# Mutations in an antibody Fv directed at three-finger toxin 3

The target is three-finger toxin 3, from snakes of the Colubroidea: MKTLLLILGVVAFVYLEPGYTTNCFTCTTWTLSCREFEKCPPDKGTCFKRWNSTGIAIRRRYTRGCAAACPNPVGNEKVFCCVTDNCNK

The starting binder is an antibody Fv with heavy and light variable domains: VH: QVQLVQSGAEVKKPGSSVKVSCKASGGTFSRKGISWVRQAPGQGLEWMGWILPFNGIINYAQKFQGRVIITADESSNTAYMELNSLKSEDTAVYYCAKDKDGGIYYSNGDIEIVLDIWGQGTMVTVSS VL: DIVLTQTPLSLPVSLGDQASISCRSSQSLLDDFGNNLLHWYLQKPGQSPKLLIYKASNRFSGVPDRFSGSGSGTDFTLKISRVEAEDLGVYFCSQGGLKGLATFGAGTKLELK

This is the structural model for those sequences.
């Protein structure tokens, strides 16, 4: 009987963590003019914006989206991360 | 607009600890970075550390590493700063302040710490 | 630790004067993303600090256009084109935050002659 009460307590705590969602921009653009966004899944509440730093600075291609954690850069990539709605424009 | 309201003034003896609270009203700061900054009487500002409550990232100034504990409780919309092993030179006003933009950080460890809203400050006096 | 050196430490002015405050960093504040992580705050007597300028040159909302920030790398300047009585107080530069840390300069007290 004591073991059963502990199991129910643990299950209750897991179910009481609501998935908090973040709106992130999702555009891939050459400018900061982005209007596409999504309501991210609860487990992907980090917004990101990533670009390659080896190109000509005037024409950067920005890739945006949702992530569980700030993505690791690949090669000479830079990654900007933030955690509020629409922060990665 | 969010406001930050801090706990009241405290008088402490050397060797003790203090825990200052910082409650947001009119909004939340769970997705904003929160800094703690102190100011000794007649002196400048000294940054102590930063927390992003949303994901639990915490950074401390090297001077305070091992003595300061910064926490946040999202359910109560409150951040805390605990300073241990108090000395007379810890006598200061302690401020909490929030980041202007939502917890901006970079994969290389850089963080934008731009403090747009400050609490009223909490005077902590350490005397024997 | 990044050290910020402000000059002057005290700046006596008459109302209507132009004021200029320097902040020099022990290392570059230009991050890998092209931002200068240098910010300016004003603390009026008896008040908490207030944000004026962020990322070297951006005026915070509600800050009058007589305030301007400039500089890059290690050398930064805050200018007030015409000092008003409400501008008196202590100005702090801050870096925040290379390697996830922040620091403040010692402050510059803007005061009447």
């Amino acid at each position: 009987m004591k073991t059963l009460l502990l199991i129910l307590g643990v299950v209750a705590f897991v179910y009481l963590e609501p998935g908090y969602t973040t709106n992130c921009f999702t555009c891939t653009t050459w400018t900061l003019s982005c209007r596409e966004f999504e309501k991210c899944p609860p487990d992907k509440g980090t917004c990101f914006k990533r670009w390659n730093s080896t190109g000509i600075a005037i024409r950067r291609r920005y890739t945006r989206g949702c992530a569980a954690a700030c993505p690791n850069p690949v090669g000479n990539e830079k990654v900007f991360c933030c955690v509020t709605d629409n922060c990665n424009k | 607009q969010v406001q930050l309201v801090q706990s009241g003034a405290e008088v402490k003896k050397p060797g003790s600890s203090v825990k200052v609270s910082c409650k947001a009203s009119g909004g939340t700061f769970s997705r904003k970075g929160i800094s703690w900054v102190r100011q000794a009487p007649g002196q400048g500002l000294e940054w102590m550390g930063w927390i992003l409550p949303f994901n639990g990232i915490i950074n401390y100034a090297q001077k305070f590493q091992g003595r300061v504990i910064i926490t946040a409780d999202e359910s109560s919309n409150t951040a805390y700063m605990e300073l241990n092993s108090l000395k007379s030179e810890d006598t200061a006003v302690y401020y909490c302040a929030k980041d202007k933009d939502g917890g901006i950080y970079y994969s290389n460890g850089d963080i934008e710490i731009v403090l747009d809203i400050w609490g009223q400050g909490t005077m902590v006096t350490v005397s024997s | 630790d990044i050290v910020l050196t402000q000059t002057p430490l005290s700046l006596p002015v008459s109302l209507g004067d132009q004021a200029s405050i320097s902040c020099r960093s022990s290392q570059s504040l230009l991050d890998d993303f092209g931002n200068n992580l240098l910010h300016w705050y004003l603390q009026k007597p008896g008040q908490s600090p207030k944000l004026l300028i962020y990322k070297a040159s951006n005026r915070f909302s509600g800050v009058p256009d007589r305030f301007s920030g400039s500089g890059s790398g290690t050398d930064f300047t805050l200018k007030i084109s015409r000092v008003e009585a409400e501008d008196l107080g202590v100005y702090f530069c801050s870096q925040g935050g290379l390697k996830g840390l922040a620091t403040f300069g010692a402050g510059t007290k803007l005061e009447l002659k």

The site considered here combines toxin strands, carrying K49, W51 and the stretch from E77 to C82, with loop residues such as Y20, R60, C70, V83 and T84. It offers exposed backbone, nonpolar surface and several basic side chains. Residues labelled heavy or light belong to the antibody and are numbered sequentially along each chain, while unlabelled residues belong to the toxin.

All structures and binding outcomes below are computed, and none is measured. Each design is made from, and compared with, the parent sequence, meaning the best one found up to that point. The starting Fv has no reliably modelled position on the toxin, so its contacts cannot be assigned.

## 1. Heavy G102A and light D32I

Heavy G102A adds a methyl group in CDR-H3, and light D32I replaces an acid in CDR-L1 with a branched hydrocarbon. Neither original residue has a known partner. For this variant, the predicted strength of binding shrinks. The complex remains uncertain, and the loss cannot be assigned to either mutation alone.

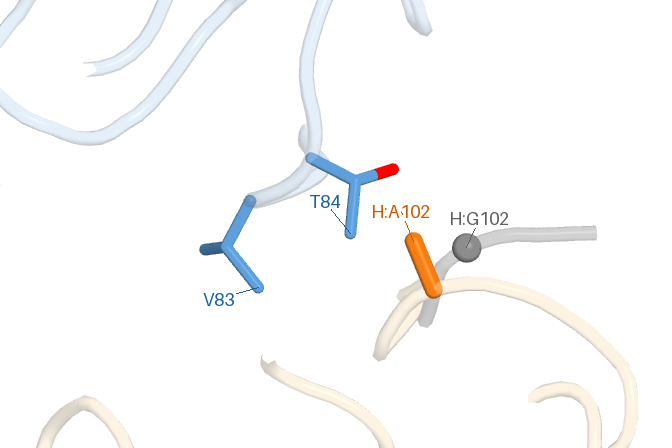
Heavy G102A with toxin V83 and T84, showing the old side chain in gray, the new in orange and the toxin's residues in blue. Each close-up shows one of several predicted models, with close polar atoms joined by dashes; the description keeps to bonds found in a majority of the models.

## 2. Light D32N

Consider light D32N, which turns the same aspartate into an amide of similar shape. It tends to worsen predicted binding. No dependable contacts emerge, but because size hardly changes, the missing negative charge is a plausible cause.

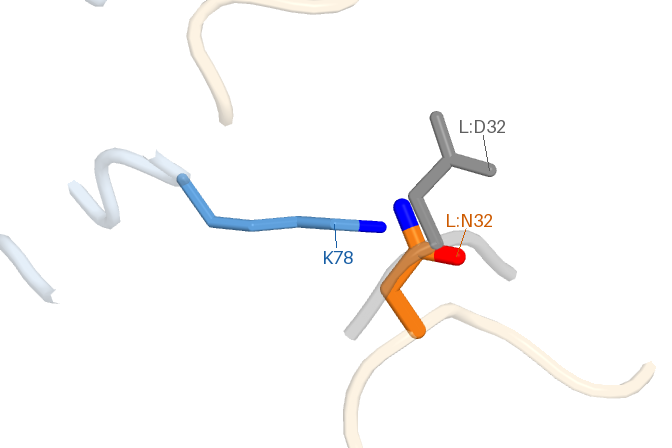
Light D32N with toxin K78.

## 3. Heavy Y105R

Heavy Y105R exchanges a CDR-H3 tyrosine, whose partners are undefined, for a flexible cation. The computed verdict is a loss. The Fv is still not placed reliably, so a preference for an aromatic ring here is only a conjecture.

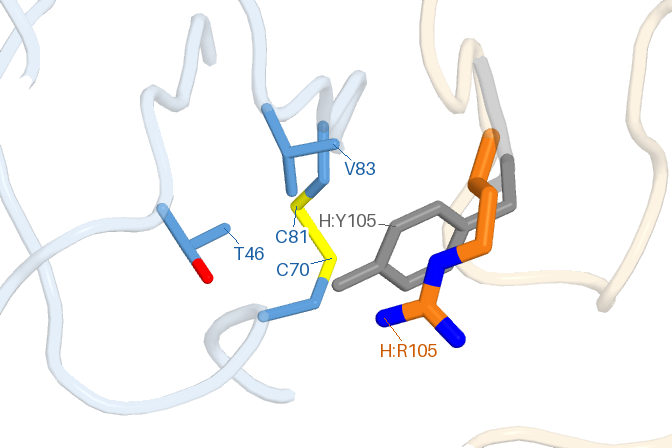
Heavy Y105R with toxin T46, C70, C81 and V83.

## 4. Light D32Q

Light D32Q replaces the CDR-L1 aspartate with a longer neutral amide. Relative to the parent sequence, modelled binding deteriorates. The interface stays unresolved, although extra reach apparently does not compensate for the charge.

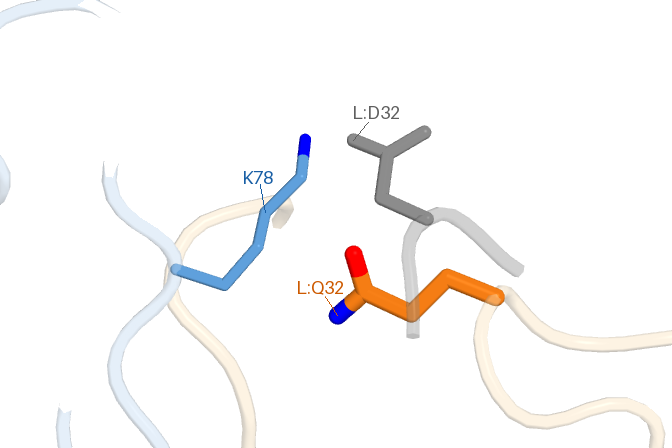
Light D32Q with toxin K78.

## 5. Heavy Y105M

Heavy Y105M substitutes a pliable, nonpolar chain for the tyrosine. In silico, it should lower affinity for the toxin. There are no trustworthy contacts to inspect, but methionine and arginine both lack the flat ring, suggesting that shape matters as well as hydrophobicity.

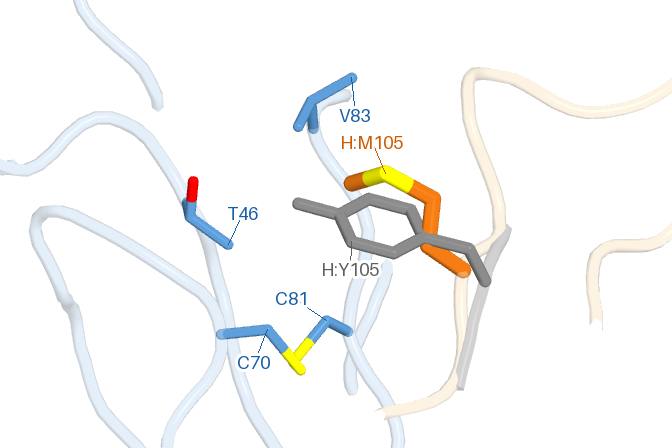
Heavy Y105M with toxin T46, C70, C81 and V83.

## 6. Light D32T

Light D32T puts a short, branched alcohol in place of the aspartate. Predicted binding is worsened, again without a settled complex. Every replacement tried here removes the carboxylate, which may be valuable against a site with basic residues.

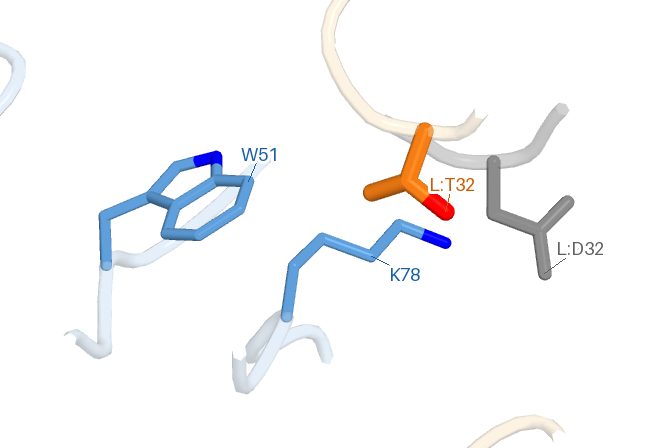
Light D32T with toxin W51 and K78.

## 7. Heavy R31L and heavy L52W

Heavy R31L removes a charge from CDR-H1, while heavy L52W enlarges a nonpolar residue in CDR-H2. Neither position has established contacts. For the double variant, the computed strength of binding falls. The uncertain structure cannot distinguish lost polar interactions from crowding by the tryptophan.

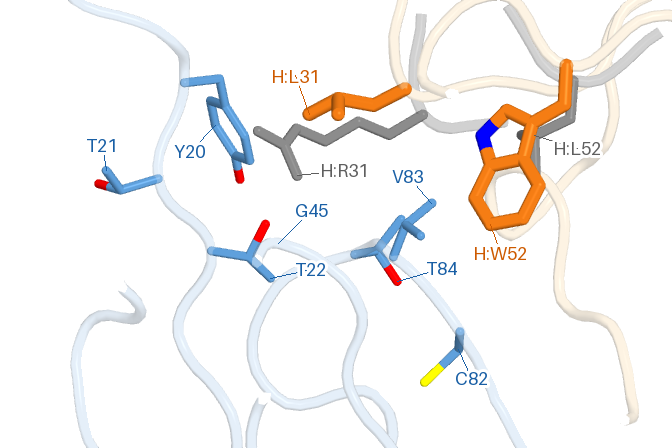
Heavy R31L and heavy L52W with toxin Y20, T22, G45 and V83 among the residues drawn.

## 8. Heavy Y106N and light F33Y

Consider heavy Y106N, which trades a CDR-H3 ring for a small amide, together with light F33Y, which adds a hydroxyl in CDR-L1. Both start without defined partners. The pair tends to leave predicted binding about where it was, and the parent sequence is kept. The complex is still unresolved, and both changes may be tolerated or their effects may cancel.

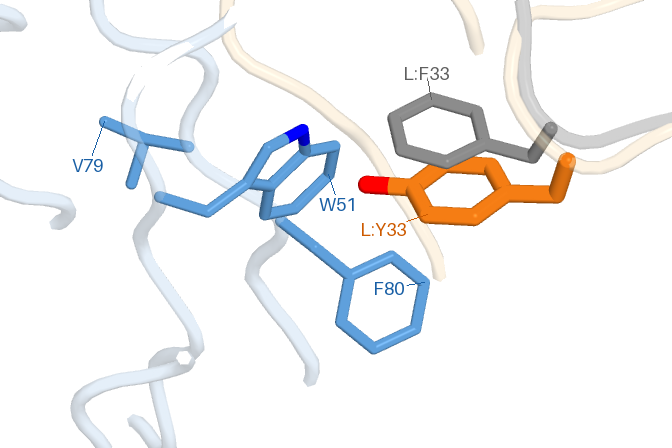
Light F33Y with toxin W51, V79 and F80, the old binder overlaid on the new pose.

## 9. Heavy R31F

Heavy R31F replaces the CDR-H1 arginine with an aromatic residue, this time as a single mutation. The model registers a loss. No reliable contacts explain it, though both designs that make this position hydrophobic fare worse, hinting at a need for charge or hydrogen bonding.

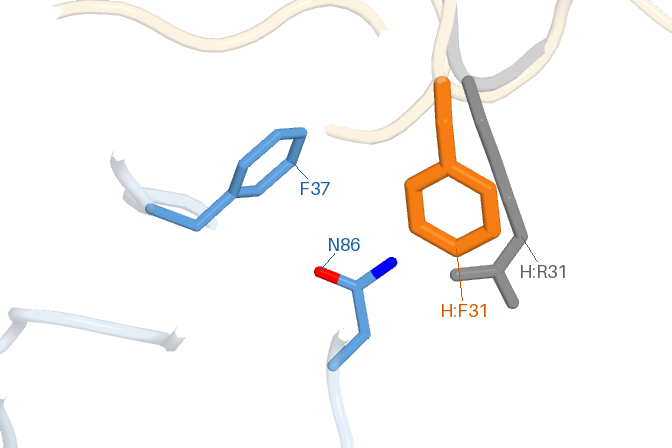
Heavy R31F with toxin F37 and N86, the old binder overlaid on the new pose.

## 10. Heavy S107N

Heavy S107N enlarges a CDR-H3 serine of unknown contacts while keeping it polar. Against the parent sequence, predicted binding declines. The placement remains doubtful, so limited room is no more than a possible reason.

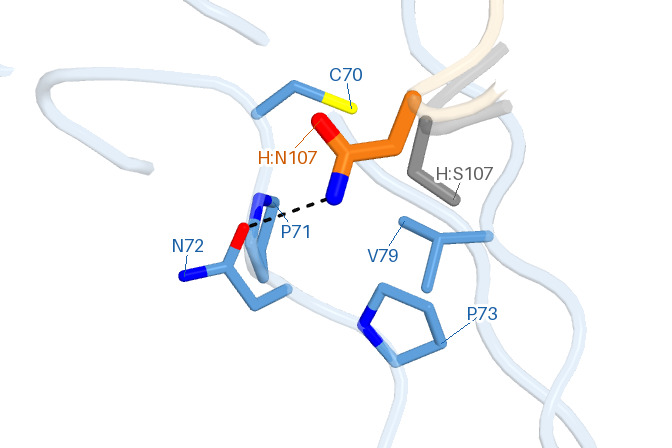
Heavy S107N with toxin C70, P71, N72, P73 and V79.

## 11. Heavy S107E

Heavy S107E gives the same position a longer, acidic side chain. By computation, it should reduce affinity. The interface is again undefined, but the neutral and charged replacements are both larger than serine, consistent with a preference for a small residue.

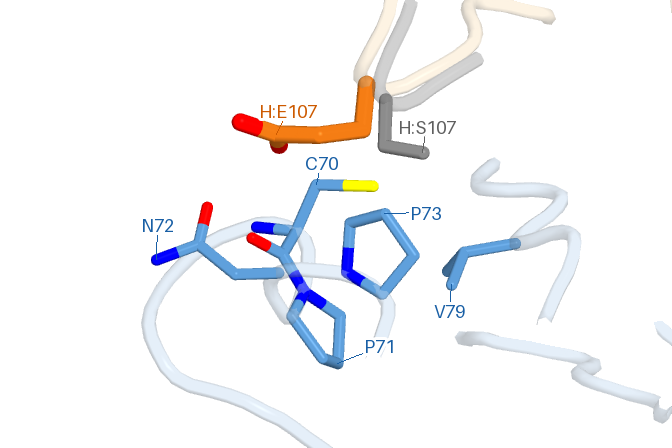
Heavy S107E with toxin C70, P71, N72, P73 and V79.

## 12. Heavy Y105F and light G34E

Heavy Y105F removes the tyrosine hydroxyl, and light G34E adds an acid to CDR-L1. Neither old residue has assignable contacts. Predicted binding is improved, and this design becomes the parent sequence.

The complex is now modelled with confidence. Heavy F105 rests against C70, C81 and V83, and its backbone hydrogen-bonds to that of C81. Light E34 forms a salt bridge with R60. A phenyl ring plausibly suits the nonpolar cysteine and valine surface, while the glutamate complements the arginine, but their contributions cannot be separated in this design.

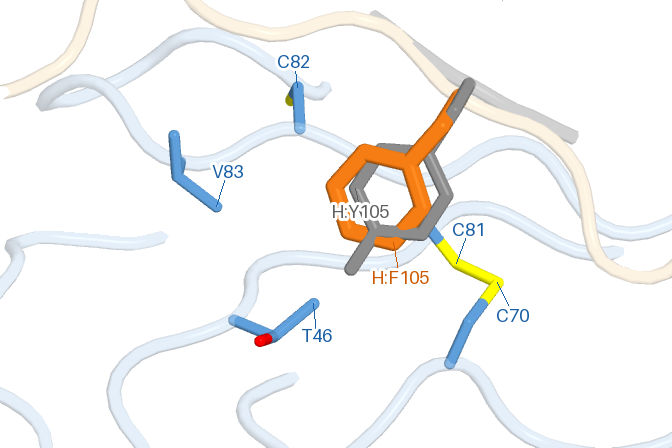
Heavy Y105F with toxin T46, C70, C81, C82 and V83.

## 13. Heavy G102D

Heavy G102D introduces a charged side chain where glycine only grazes C82, V83 and T84. For this variant, the predicted strength of binding drops sharply, and the Fv loses its defined placement. The loop may need glycine's small size or backbone freedom, which would also fit the earlier design containing heavy G102A.

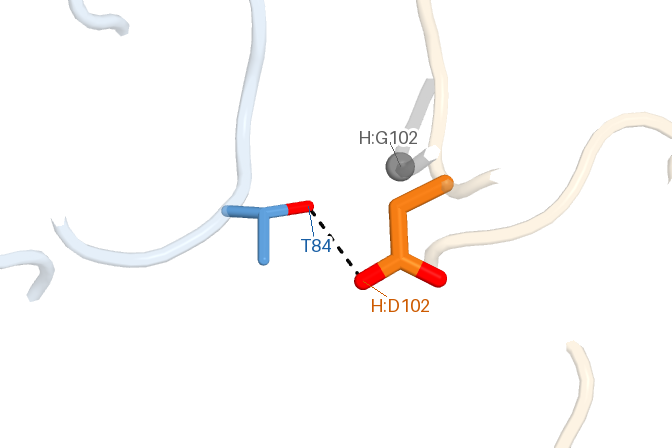
Heavy G102D with toxin T84.

## 14. Heavy Y106K

Consider heavy Y106K, which replaces a tyrosine lying against F80 with a long, flexible cation. It greatly improves predicted binding and is carried forward.

The lysine keeps the contact with F80. Heavy S107 gains a hydrogen bond to the backbone of V79, and light D32 gains backbone hydrogen bonds with W51 and R60, while heavy F54 loses its contact with Y20. No salt bridge to the lysine appears. Its slimmer chain may instead let the neighbouring loops settle closer while preserving a nonpolar contact that the shorter asparagine might not supply.

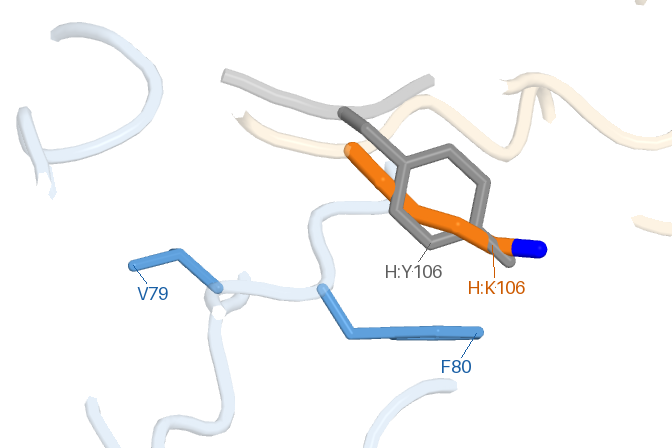
Heavy Y106K with toxin V79 and F80.

## 15. Heavy F105V

Heavy F105V shortens the residue that covers C70 and C81 and pairs with the C81 backbone. The computed verdict is a large loss, with no reliable complex remaining. Valine probably cannot span the surface that the ring covers. Together with the arginine and methionine results, this points to an aromatic preference.

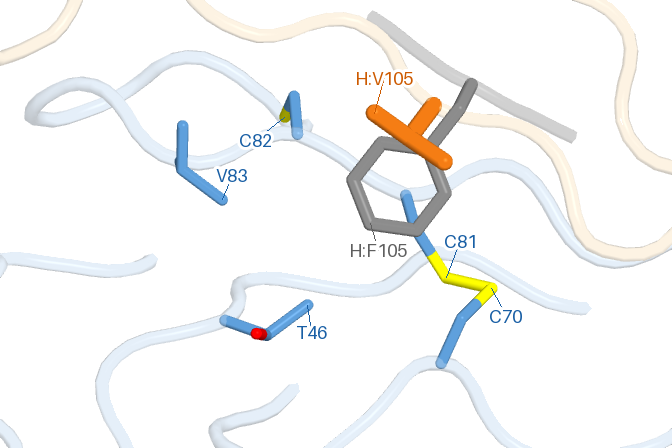
Heavy F105V with toxin T46, C70, C81, C82 and V83.

## 16. Light E34R

Light E34R reverses the charge of the residue that lies against R60 and forms a salt bridge with it. Relative to the parent sequence, modelled binding deteriorates severely. The new arginine makes no lasting contact with the toxin, and light D32 loses its backbone hydrogen bond with W51. Repulsion from R60 probably disturbs this part of CDR-L1.

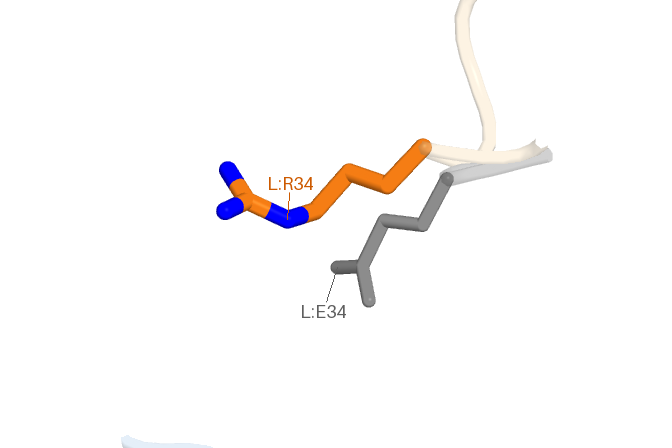
Light E34R with the old binder overlaid on the new pose and no toxin residue near enough to draw.

## 17. Heavy I104W

Heavy I104W places a broad indole ring where a CDR-H3 isoleucine touches F80. In silico, it should raise affinity for the toxin, and it is retained.

Heavy W104 lies across C70, C81, C82 and V83 and takes over the backbone hydrogen bond with C81. Heavy F105 gives up C70 and C81 and moves to F80, while heavy K106 gains contacts with C70 and N72. The loop thus appears to shift by a residue along the toxin strand. The likely advantage is that both the cysteine patch and F80 now meet an aromatic ring.

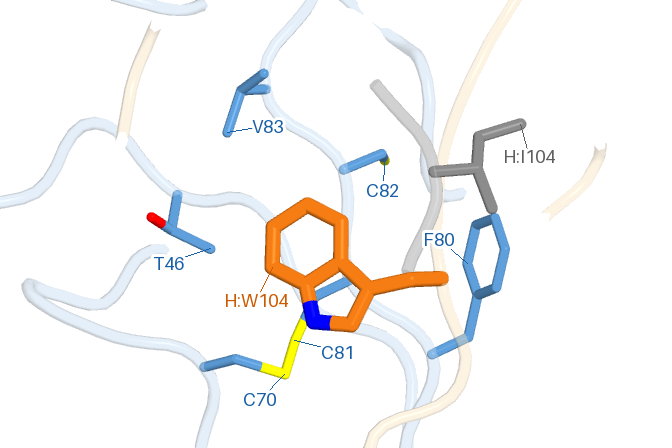
Heavy I104W with toxin T46, C70, F80, C81, C82 and V83.

## The resulting Fv and what the toxin favors

The best design combines heavy I104W, Y105F and Y106K with light G34E. It has a confidently modelled interface and is predicted to bind far better than the starting Fv.

Its sequence is: VH: QVQLVQSGAEVKKPGSSVKVSCKASGGTFSRKGISWVRQAPGQGLEWMGWILPFNGIINYAQKFQGRVIITADESSNTAYMELNSLKSEDTAVYYCAKDKDGGWFKSNGDIEIVLDIWGQGTMVTVSS VL: DIVLTQTPLSLPVSLGDQASISCRSSQSLLDDFENNLLHWYLQKPGQSPKLLIYKASNRFSGVPDRFSGSGSGTDFTLKISRVEAEDLGVYFCSQGGLKGLATFGAGTKLELK

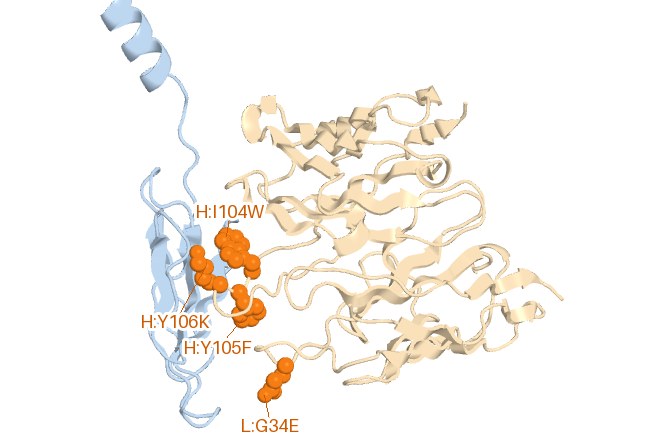
The whole final complex, with the toxin in pale blue, the Fv in pale orange and the side chains that differ from the start as orange spheres.

The predictions favor a CDR-H3 that follows the toxin strand, with backbone hydrogen bonds from heavy W104 to C81 and from heavy K106 to V79. Heavy 104 is best served by a large aromatic over C70, C81, C82 and V83, and heavy 105 by phenylalanine against W51 and F80. Lysine suits heavy 106, beside C70, N72 and P73. Heavy 107, next to K78, does best as serine, and heavy 102 as glycine.

In CDR-L1, the models favor acids flanking an aromatic residue. Light D32 forms a salt bridge with K78, and light F33 meets K49, W51 and F80. Glutamate is preferred to arginine at light 34, although its earlier salt bridge with R60 is not among the final contacts. Elsewhere, heavy R31 touches Y20 and V83 and hydrogen-bonds to T22. Heavy K32 meets T84, and heavy L52 and F54 cover V83, though these positions are not tested individually.

The predictions argue against neutralizing light 32, placing a positive charge at light 34, removing the ring at heavy 105, enlarging heavy 102 or 107, and making heavy 31 hydrophobic. The evidence for heavy 31, heavy 107 and light 32 is the least secure, because it comes from designs without a well-defined complex.